# Tuning a minibinder against an alcohol dehydrogenase-like domain

The target was an alcohol dehydrogenase-like C-terminal domain-containing protein from Aspergillaceae.

Target sequence: MGHCLKPRNVATDAVKTSYHAATRRAKVKPGQVAFLFDLGGLGFNALQIVLYRGARVIASDVRAELLDQGAQFGVPREDIVPAGKSVCDFVRERRLQGRIDTTLDFVGMHQTFQDAQHIIRRGGKLLCVGTLDEQNRVDMKIGIQKRLKIVF

Starting 65-residue binder: EPDFSVTMEFDFEKGTARMYIEYDGKSKEIARKKFSNEESLNKIFKEFLKLMKKIIEEFEKKLKQ

This is the structural model for those sequences.
């Protein structure tokens, strides 16, 4: 449990110590599909956990070098959203609508939160671990329509 | 050093919002509310977010000690 997930990094660990707990709470099972936003330190750790649990990872990041890192670790290139490509378009073109069980959003911006709600299946679980904006940027209307469980 | 997390959960199937803390392998629910519309949901979200930030800040202060 957690050799690759020891959360003892610096001051950011205190604010982001929930990344391990959030990934654990997702309860991703073998054969399920998880969509990850951001393959930085927290997202890459989550990618490792999800793959070890036998689930499929689909990944998005604006930084091509981090996408390359995900591929090198074991995410098939066809499951990596090309840098600059719309997440919603990618999911539609790959015929993944209704097949994404969990989204893990380590960005926490309006656009990624909206994208996560659009691509996830009805009744899915959306986890948002990134920084929350306390203004009107957290819009859950789609989550209501899809009967999601949304976890922050 | 033990894991620490604070979680807000919104279950749109049940119309419930919950908040829990996990620490040293233990989990404790610290708030629970029901919502029936967007107004009540937004009110609860803002309340829970303030509480979450306060708890995280207090935990961070303890780590520096």
């Amino acid at each position: 449990m957690g050799h690759c997930l020891k959360p003892r990094n610096v001051a950011t660990d205190a604010v982001k110590t929930s990344y391990h707990a959030a990934t654990r709470r997702a309860k991703v099972k073998p054969g399920q599909v998880a969509f990850l936003f951001d393959l930085g330190g927290l997202g890459f750790n989550a990618l490792q956990i999800v793959l070890y649990r036998g689930a499929r990872v689909i990944a998005s990041d604006v930084r091509a070098e981090l996408l390359d890192q995900g591929a090198q670790f074991g995410v098939p290139r066809e499951d990596i959203v090309p840098a600059g490509k719309s997440v919603c378009d990618f999911v539609r073109e790959r015929r993944l609508q209704g097949r994404i069980d969990t989204t893990l959003d380590f960005v926490g911006m309006h656009q990624t939160f909206q994208d996560a709600q659009h691509i996830i299946r009805r009744g899915g679980k959306l986890l948002c671990v990134g920084t929350l904006d306390e203004q009107n940027r957290v819009d859950m209307k789609i989550g209501i329509q899809k009967r999601l469980k949304i976890v922050f | 050093e033990p894991d620490f997390s604070v979680t807000m959960e919104f279950d749109f199937e049940k119309g419930t919002a919950r908040m829990y803390i996990e620490y040293d392998g233990k989990s404790k629910e610290i708030a629970r509310k029901k919502f029936s519309n967007e107004e009540s949901l937004n009110k609860i979200f803002k309340e829970f977010l303030k509480l979450m930030k306060k708890i995280i800040e207090e935990f961070e202060k303890k780590l520096k000690q």

The binder's first strand paired with the target's last, with Met8, Phe10 and Phe12 hydrogen-bonding through the backbone to target Phe152, Ile150 and Leu148. Binder Phe10, Phe12, Leu41 and Phe45 gathered around target Met140 and its hydrophobic neighbors. On the polar side, binder Thr7 hydrogen-bonded to target Arg25, while Glu22 and Glu38 formed salt bridges with target Arg24 and Lys141.

All structures and binding outcomes here were computed, not measured. Mutations always refer to the binder, and "the parent" means the best design up to that point.

## Trial 1

Following Thr7→Pro/Glu22→Asp, the target was predicted to be bound better than by the starting design. Pro7 gave up threonine's hydrogen bond but still rested against target Arg25. The shorter acid at strand position 22 switched its salt bridge from target Arg24 to Arg25, which also gained a hydrogen bond from binder Ser27. A stiffer loop or a better-held arginine could explain the gain. This variant became the parent.

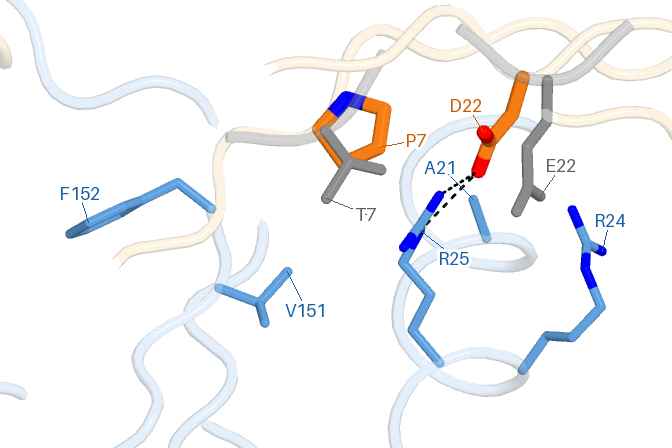
Thr7→Pro/Glu22→Asp near target Arg24 and Arg25, with old side chains gray, new ones orange and target residues blue. The close-ups each come from a single predicted structure, whose polar contacts are dashed; the discussion ignores those that don't recur across predictions.

## Trial 2

Next came Asp11→Tyr/Leu41→Lys. Predicted affinity fell sharply, and the variant could not be placed reliably on the target. Asp11 had only grazed the target, whereas helix residue Leu41 had packed against target Met140 and Ile144. Burying a charge there was the likelier problem, though the tyrosine could have contributed.

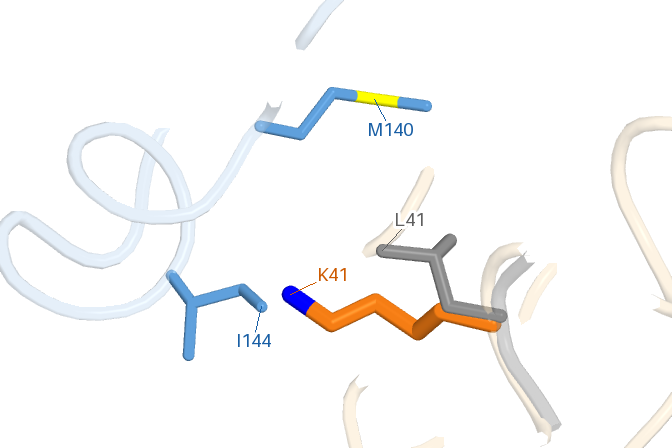
Leu41→Lys laid onto the parent's pose, beside target Met140 and Ile144.

## Trial 3

The Pro7→Tyr/Met8→Leu variant showed poorer predicted binding. Tyr7 touched target Arg25 and Val151, but binder Tyr20 and Ser27 lost their contacts with that arginine. Leu8 kept the backbone bond to target Phe152 without methionine's side-chain packing. Either the lost proline or the branched leucine may have been responsible.

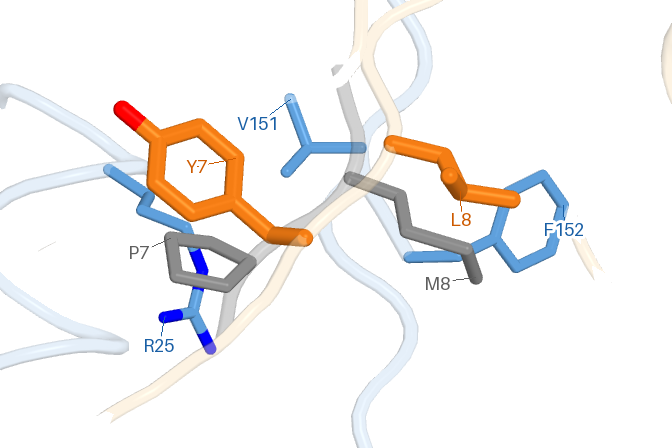
Pro7→Tyr/Met8→Leu with target Arg25, Val151 and Phe152.

## Trial 4

With Glu1→Trp/Ser27→Tyr, the target was expected to be bound about as well as by the parent, which stayed in place. The previously free N-terminal position now brushed target Leu5 and Asp13. Tyr27 replaced the hydrogen bond to target Arg25 with packing, the pose shifted, and binder Tyr20 left that arginine. Serine's bond therefore looked replaceable.

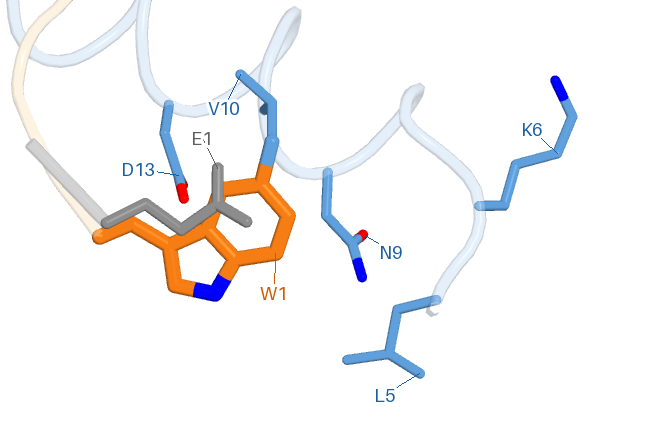
Glu1→Trp near target Leu5, Val10 and Asp13.

## Trial 5

Lys53→Glu/Glu60→Lys was tried, and predicted affinity was maintained. These helix positions had only skimmed target Asp133 and Ala14, respectively, and neither held a contact afterward. Although the pose moved, their charges seemed to matter little. The parent was kept.

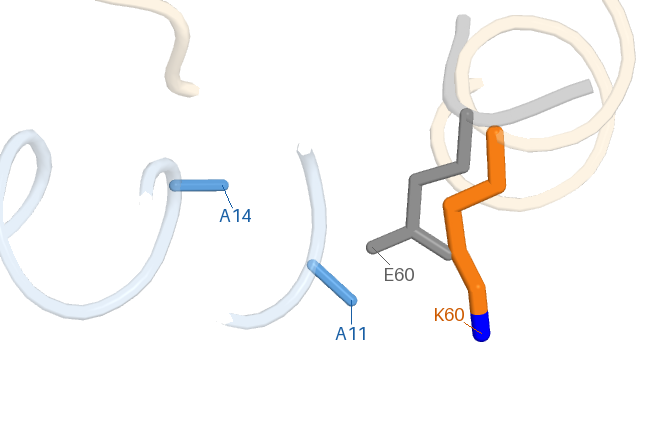
Glu60→Lys with target Ala11 and Ala14.

## Trial 6

The Glu9→Ser/Glu38→Arg variant bound more weakly in the prediction. Serine was too short to keep Glu9's packing on target Lys149 and Val151. On the helix, Arg38 replaced a salt bridge to target Lys141 with two positive charges close together. Both changes plausibly hurt.

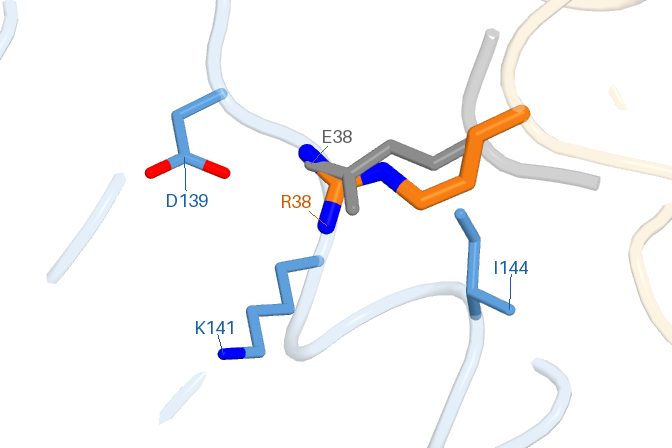
Glu38→Arg beside target Asp139, Lys141 and Ile144.

## Trial 7

After Glu1→Trp/Phe4→Thr, modelled binding matched the parent's, and neither mutation was kept. Trp1 found packing on target Val10, while Thr4 lost the backbone hydrogen bond that Phe4 had made to target Thr17. The changes may have cancelled, or this terminal loop may have contributed little.

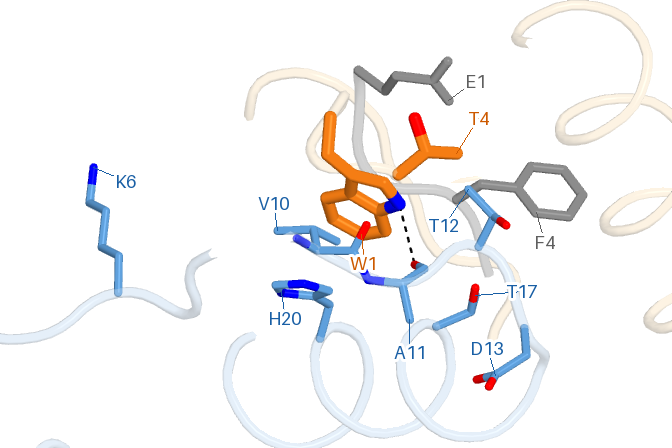
Glu1→Trp/Phe4→Thr near target Val10, Thr17 and His20.

## Trial 8

For Asp11→Glu/Phe45→Val, predicted affinity worsened. Glu11 stayed as marginal at the interface as aspartate had been. Phe45 had reached from the helix to target Val138, Met140 and Phe152, but valine only grazed Met140. An underfilled hydrophobic pocket was the most natural explanation.

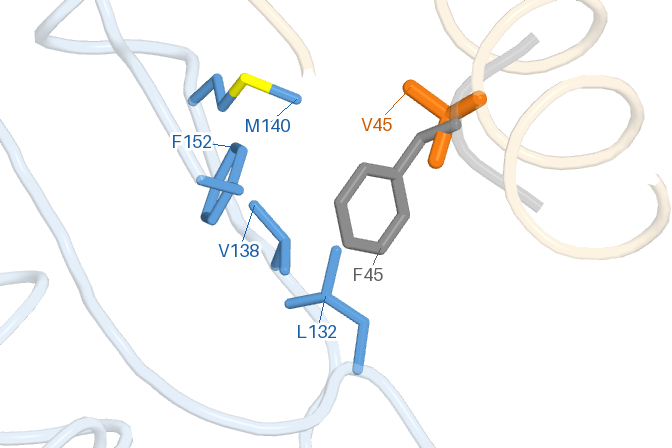
Phe45→Val with target Leu132, Val138, Met140 and Phe152.

## Trial 9

The Ser5→Leu/Tyr20→Arg variant showed weaker computed binding. Loop position 5 moved its packing from target Thr17 to Ser18 and Ala21. On the second strand, Arg20 put a positive charge beside target Arg25, where tyrosine had packed, and binder Pro7 and Ser27 lost their hold on that residue. Repulsion probably outweighed the new contacts.

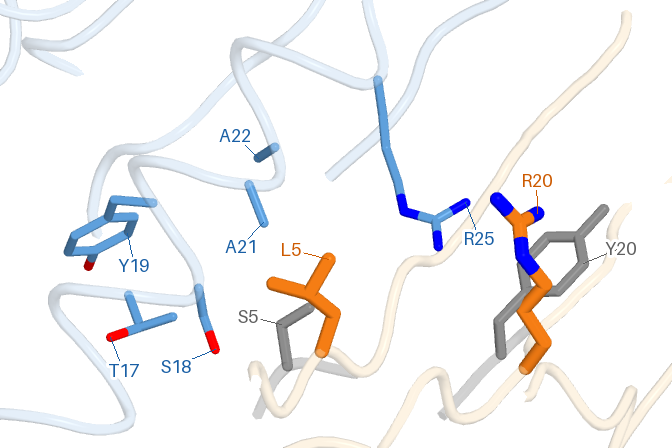
Ser5→Leu/Tyr20→Arg near target Thr17, Ser18, Ala21 and Arg25.

## Trial 10

Following Glu1→Ser/Glu9→Gln, the target was predicted to be held as well as by the parent, which carried on. Position 1 remained free of the target. Gln9 kept the packing on target Val151, while binder Asp11 took over against target Lys149. A long side chain at position 9 apparently did not need a charge.

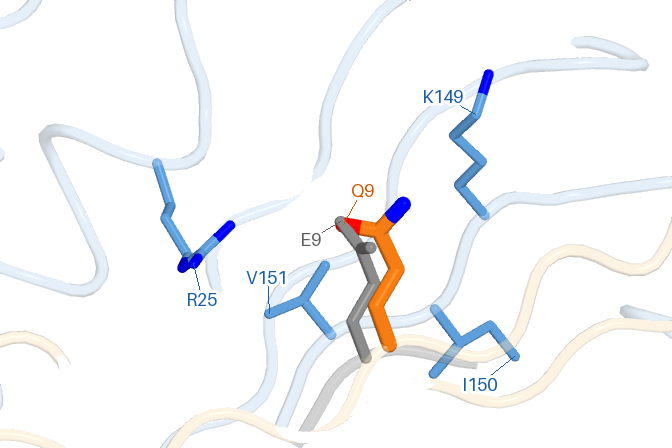
Glu9→Gln beside target Lys149, Ile150 and Val151.

## Trial 11

Then came Asp3→Glu/Phe4→His. Predicted affinity held steady, so the parent remained. The longer Glu3 kept the salt bridge to target Arg24 and added a hydrogen bond and packing with target His20, while position 4 lost its backbone bond to target Thr17. Again, rearranging this loop brought no net benefit.

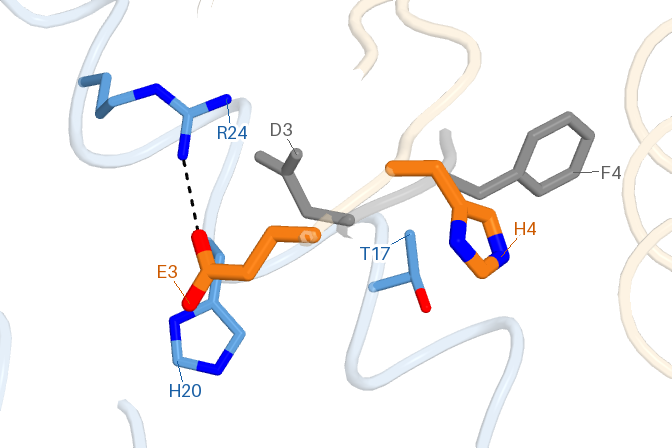
Asp3→Glu/Phe4→His with target Thr17, His20 and Arg24.

## Trial 12

The Met8→Trp/Met52→Arg variant showed better predicted binding and became the parent. Trp8 preserved both the backbone bond and the packing with target Phe152. Met52 had made no lasting contact, but arginine reached from the helix to hydrogen-bond with the backbone of Phe152. That residue ends the target chain as modelled, so its carboxylate would suit a positive partner. Binder Glu9 also gained a salt bridge to target Lys125.

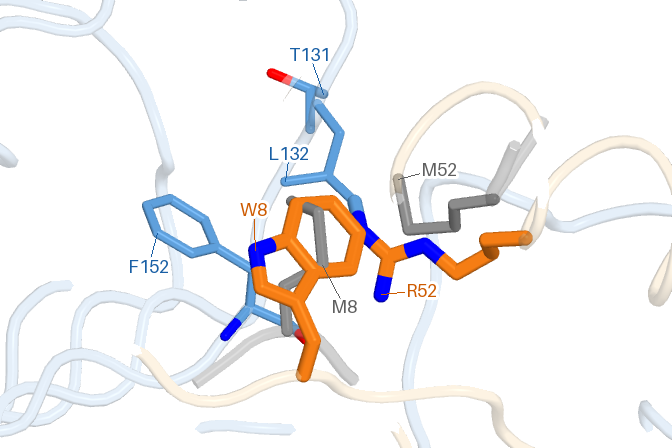
Met8→Trp/Met52→Arg near target Leu132 and Phe152.

## Trial 13

With Phe10→Leu/Phe48→Trp, the target was expected to be bound less well than by the parent. Leu10 retained the packing on target Met140 and Phe152 and the backbone bond to target Ile150, while position 48 stayed off the interface. Binder Glu9 lost its bridge to target Lys125, but the contacts offered no clear explanation.

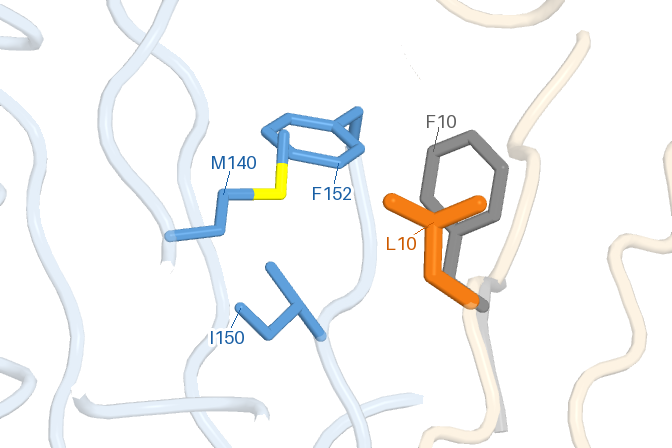
Phe10→Leu with target Met140, Ile150 and Phe152.

## Trial 14

Phe10→Leu/Leu49→Lys followed, and predicted affinity dropped. Leu49 had hardly touched target Leu132, whereas lysine hydrogen-bonded to the backbone of target Asp133, Glu134 and Gln135. However, Leu10 no longer packed on target Phe152, and binder Phe12 lost its packing on target Leu148. Two setbacks sharing Leu10 suggested that the site preferred the larger aromatic ring, although that mutation was never tested alone.

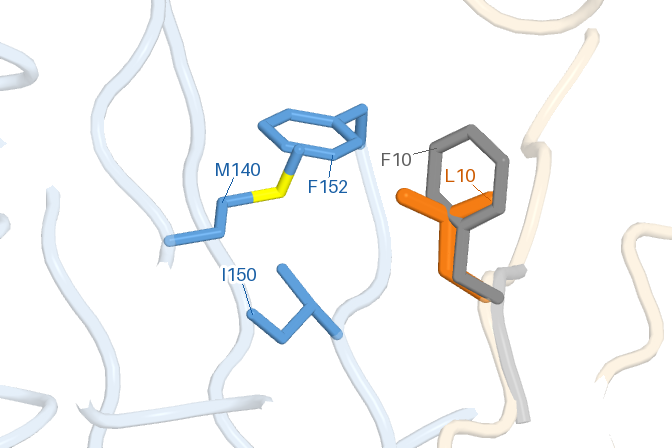
Phe10→Leu beside target Met140, Ile150 and Phe152.

## Trial 15

The Trp8→Met/Glu60→Lys variant showed essentially unchanged predicted binding and was not adopted. Methionine made the same contacts with target Phe152 as tryptophan, and position 60 remained away from the target. This pointed to Arg52 as the main source of the gain in trial 12. Binder Glu9's bridge to target Lys125 also disappeared without evident cost.

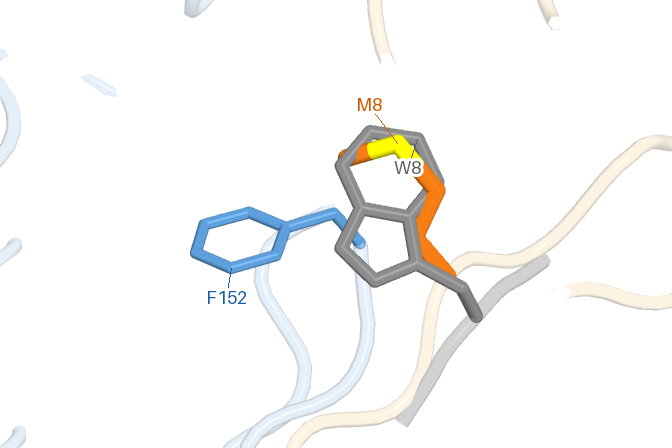
Trp8→Met next to target Phe152.

## Trial 16

After Ile55→Leu/Glu60→Lys, modelled binding was level with the parent's. Neither helix position held a target contact before or after, which fit the neutral result. The parent stood.

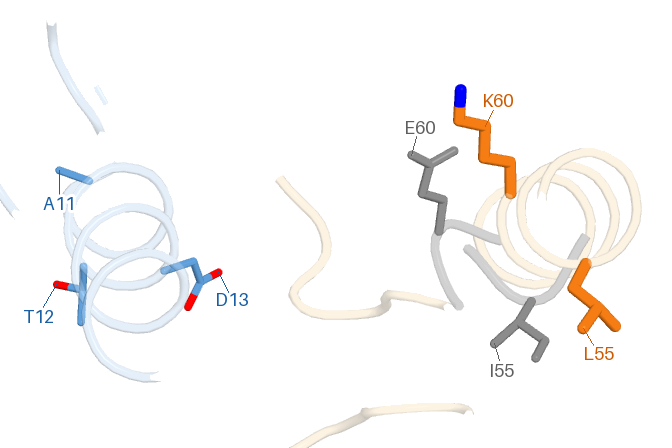
Ile55→Leu/Glu60→Lys with target Ala11, Thr12 and Asp13.

## Trial 17

For Asp3→Gly/Leu41→Val, predicted affinity was maintained, leaving the parent in place. Position 3 went from brushing target His20 to brushing Thr17. Val41 still packed on target Met140 but no longer reached Ile144, which binder Glu38 now touched. Set beside trial 2, this suggested that staying nonpolar mattered more at position 41 than exact size.

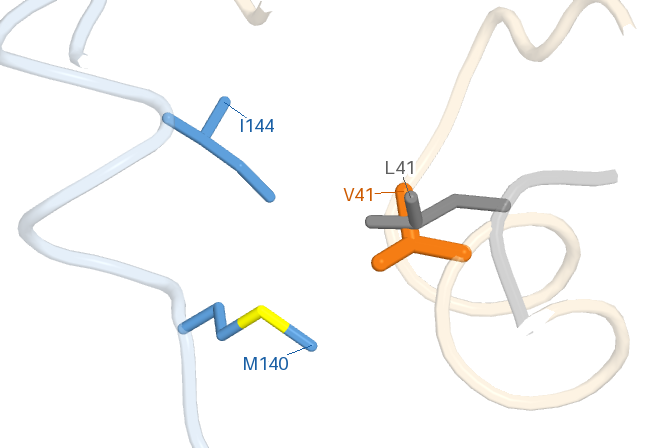
Leu41→Val beside target Met140 and Ile144.

## The final design

The best design came from trial 12 and carried Thr7→Pro/Met8→Trp/Glu22→Asp/Met52→Arg. It was predicted to bind far better than the start, with a confidently modelled interface.

Final sequence: EPDFSVPWEFDFEKGTARMYIDYDGKSKEIARKKFSNEESLNKIFKEFLKLRKKIIEEFEKKLKQ

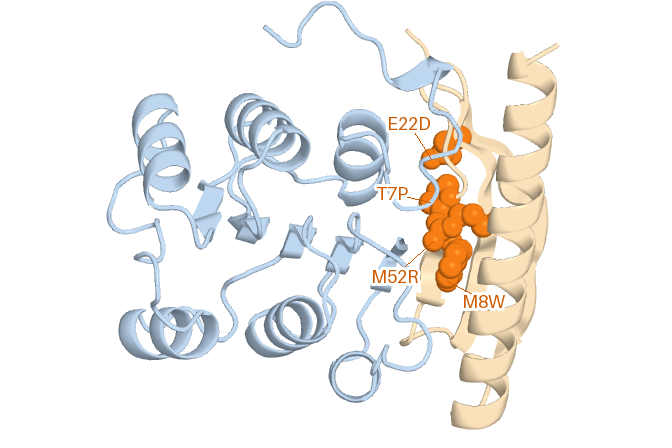
The whole final complex, with the target pale blue, the binder pale orange and side chains that differ from the start as orange spheres.

## What this target wants from a binder

The predictions favored a binder strand paired with target Leu148 to Phe152 and backed by hydrophobic packing around target Met140. On the binder, that meant phenylalanine at 10 and 45, methionine or tryptophan at 8, and leucine or valine at 41. Binder Phe12 packed broadly across this patch but was never varied.

Around that core, the models favored binder Pro7 and Asp22 against target Arg25, Glu38 opposite target Lys141, and Arg52 reaching the backbone of target Phe152. Binder position 9 accepted glutamate or glutamine, while the first few residues and helix positions 53, 55 and 60 tolerated the changes tried.

Since mutations came in pairs, individual blame remained an inference. Still, the predictions argued against a charge at binder position 41, smaller side chains at 9, 10 or 45, and positive residues at 20 or 38, where they faced the target's own positive charges.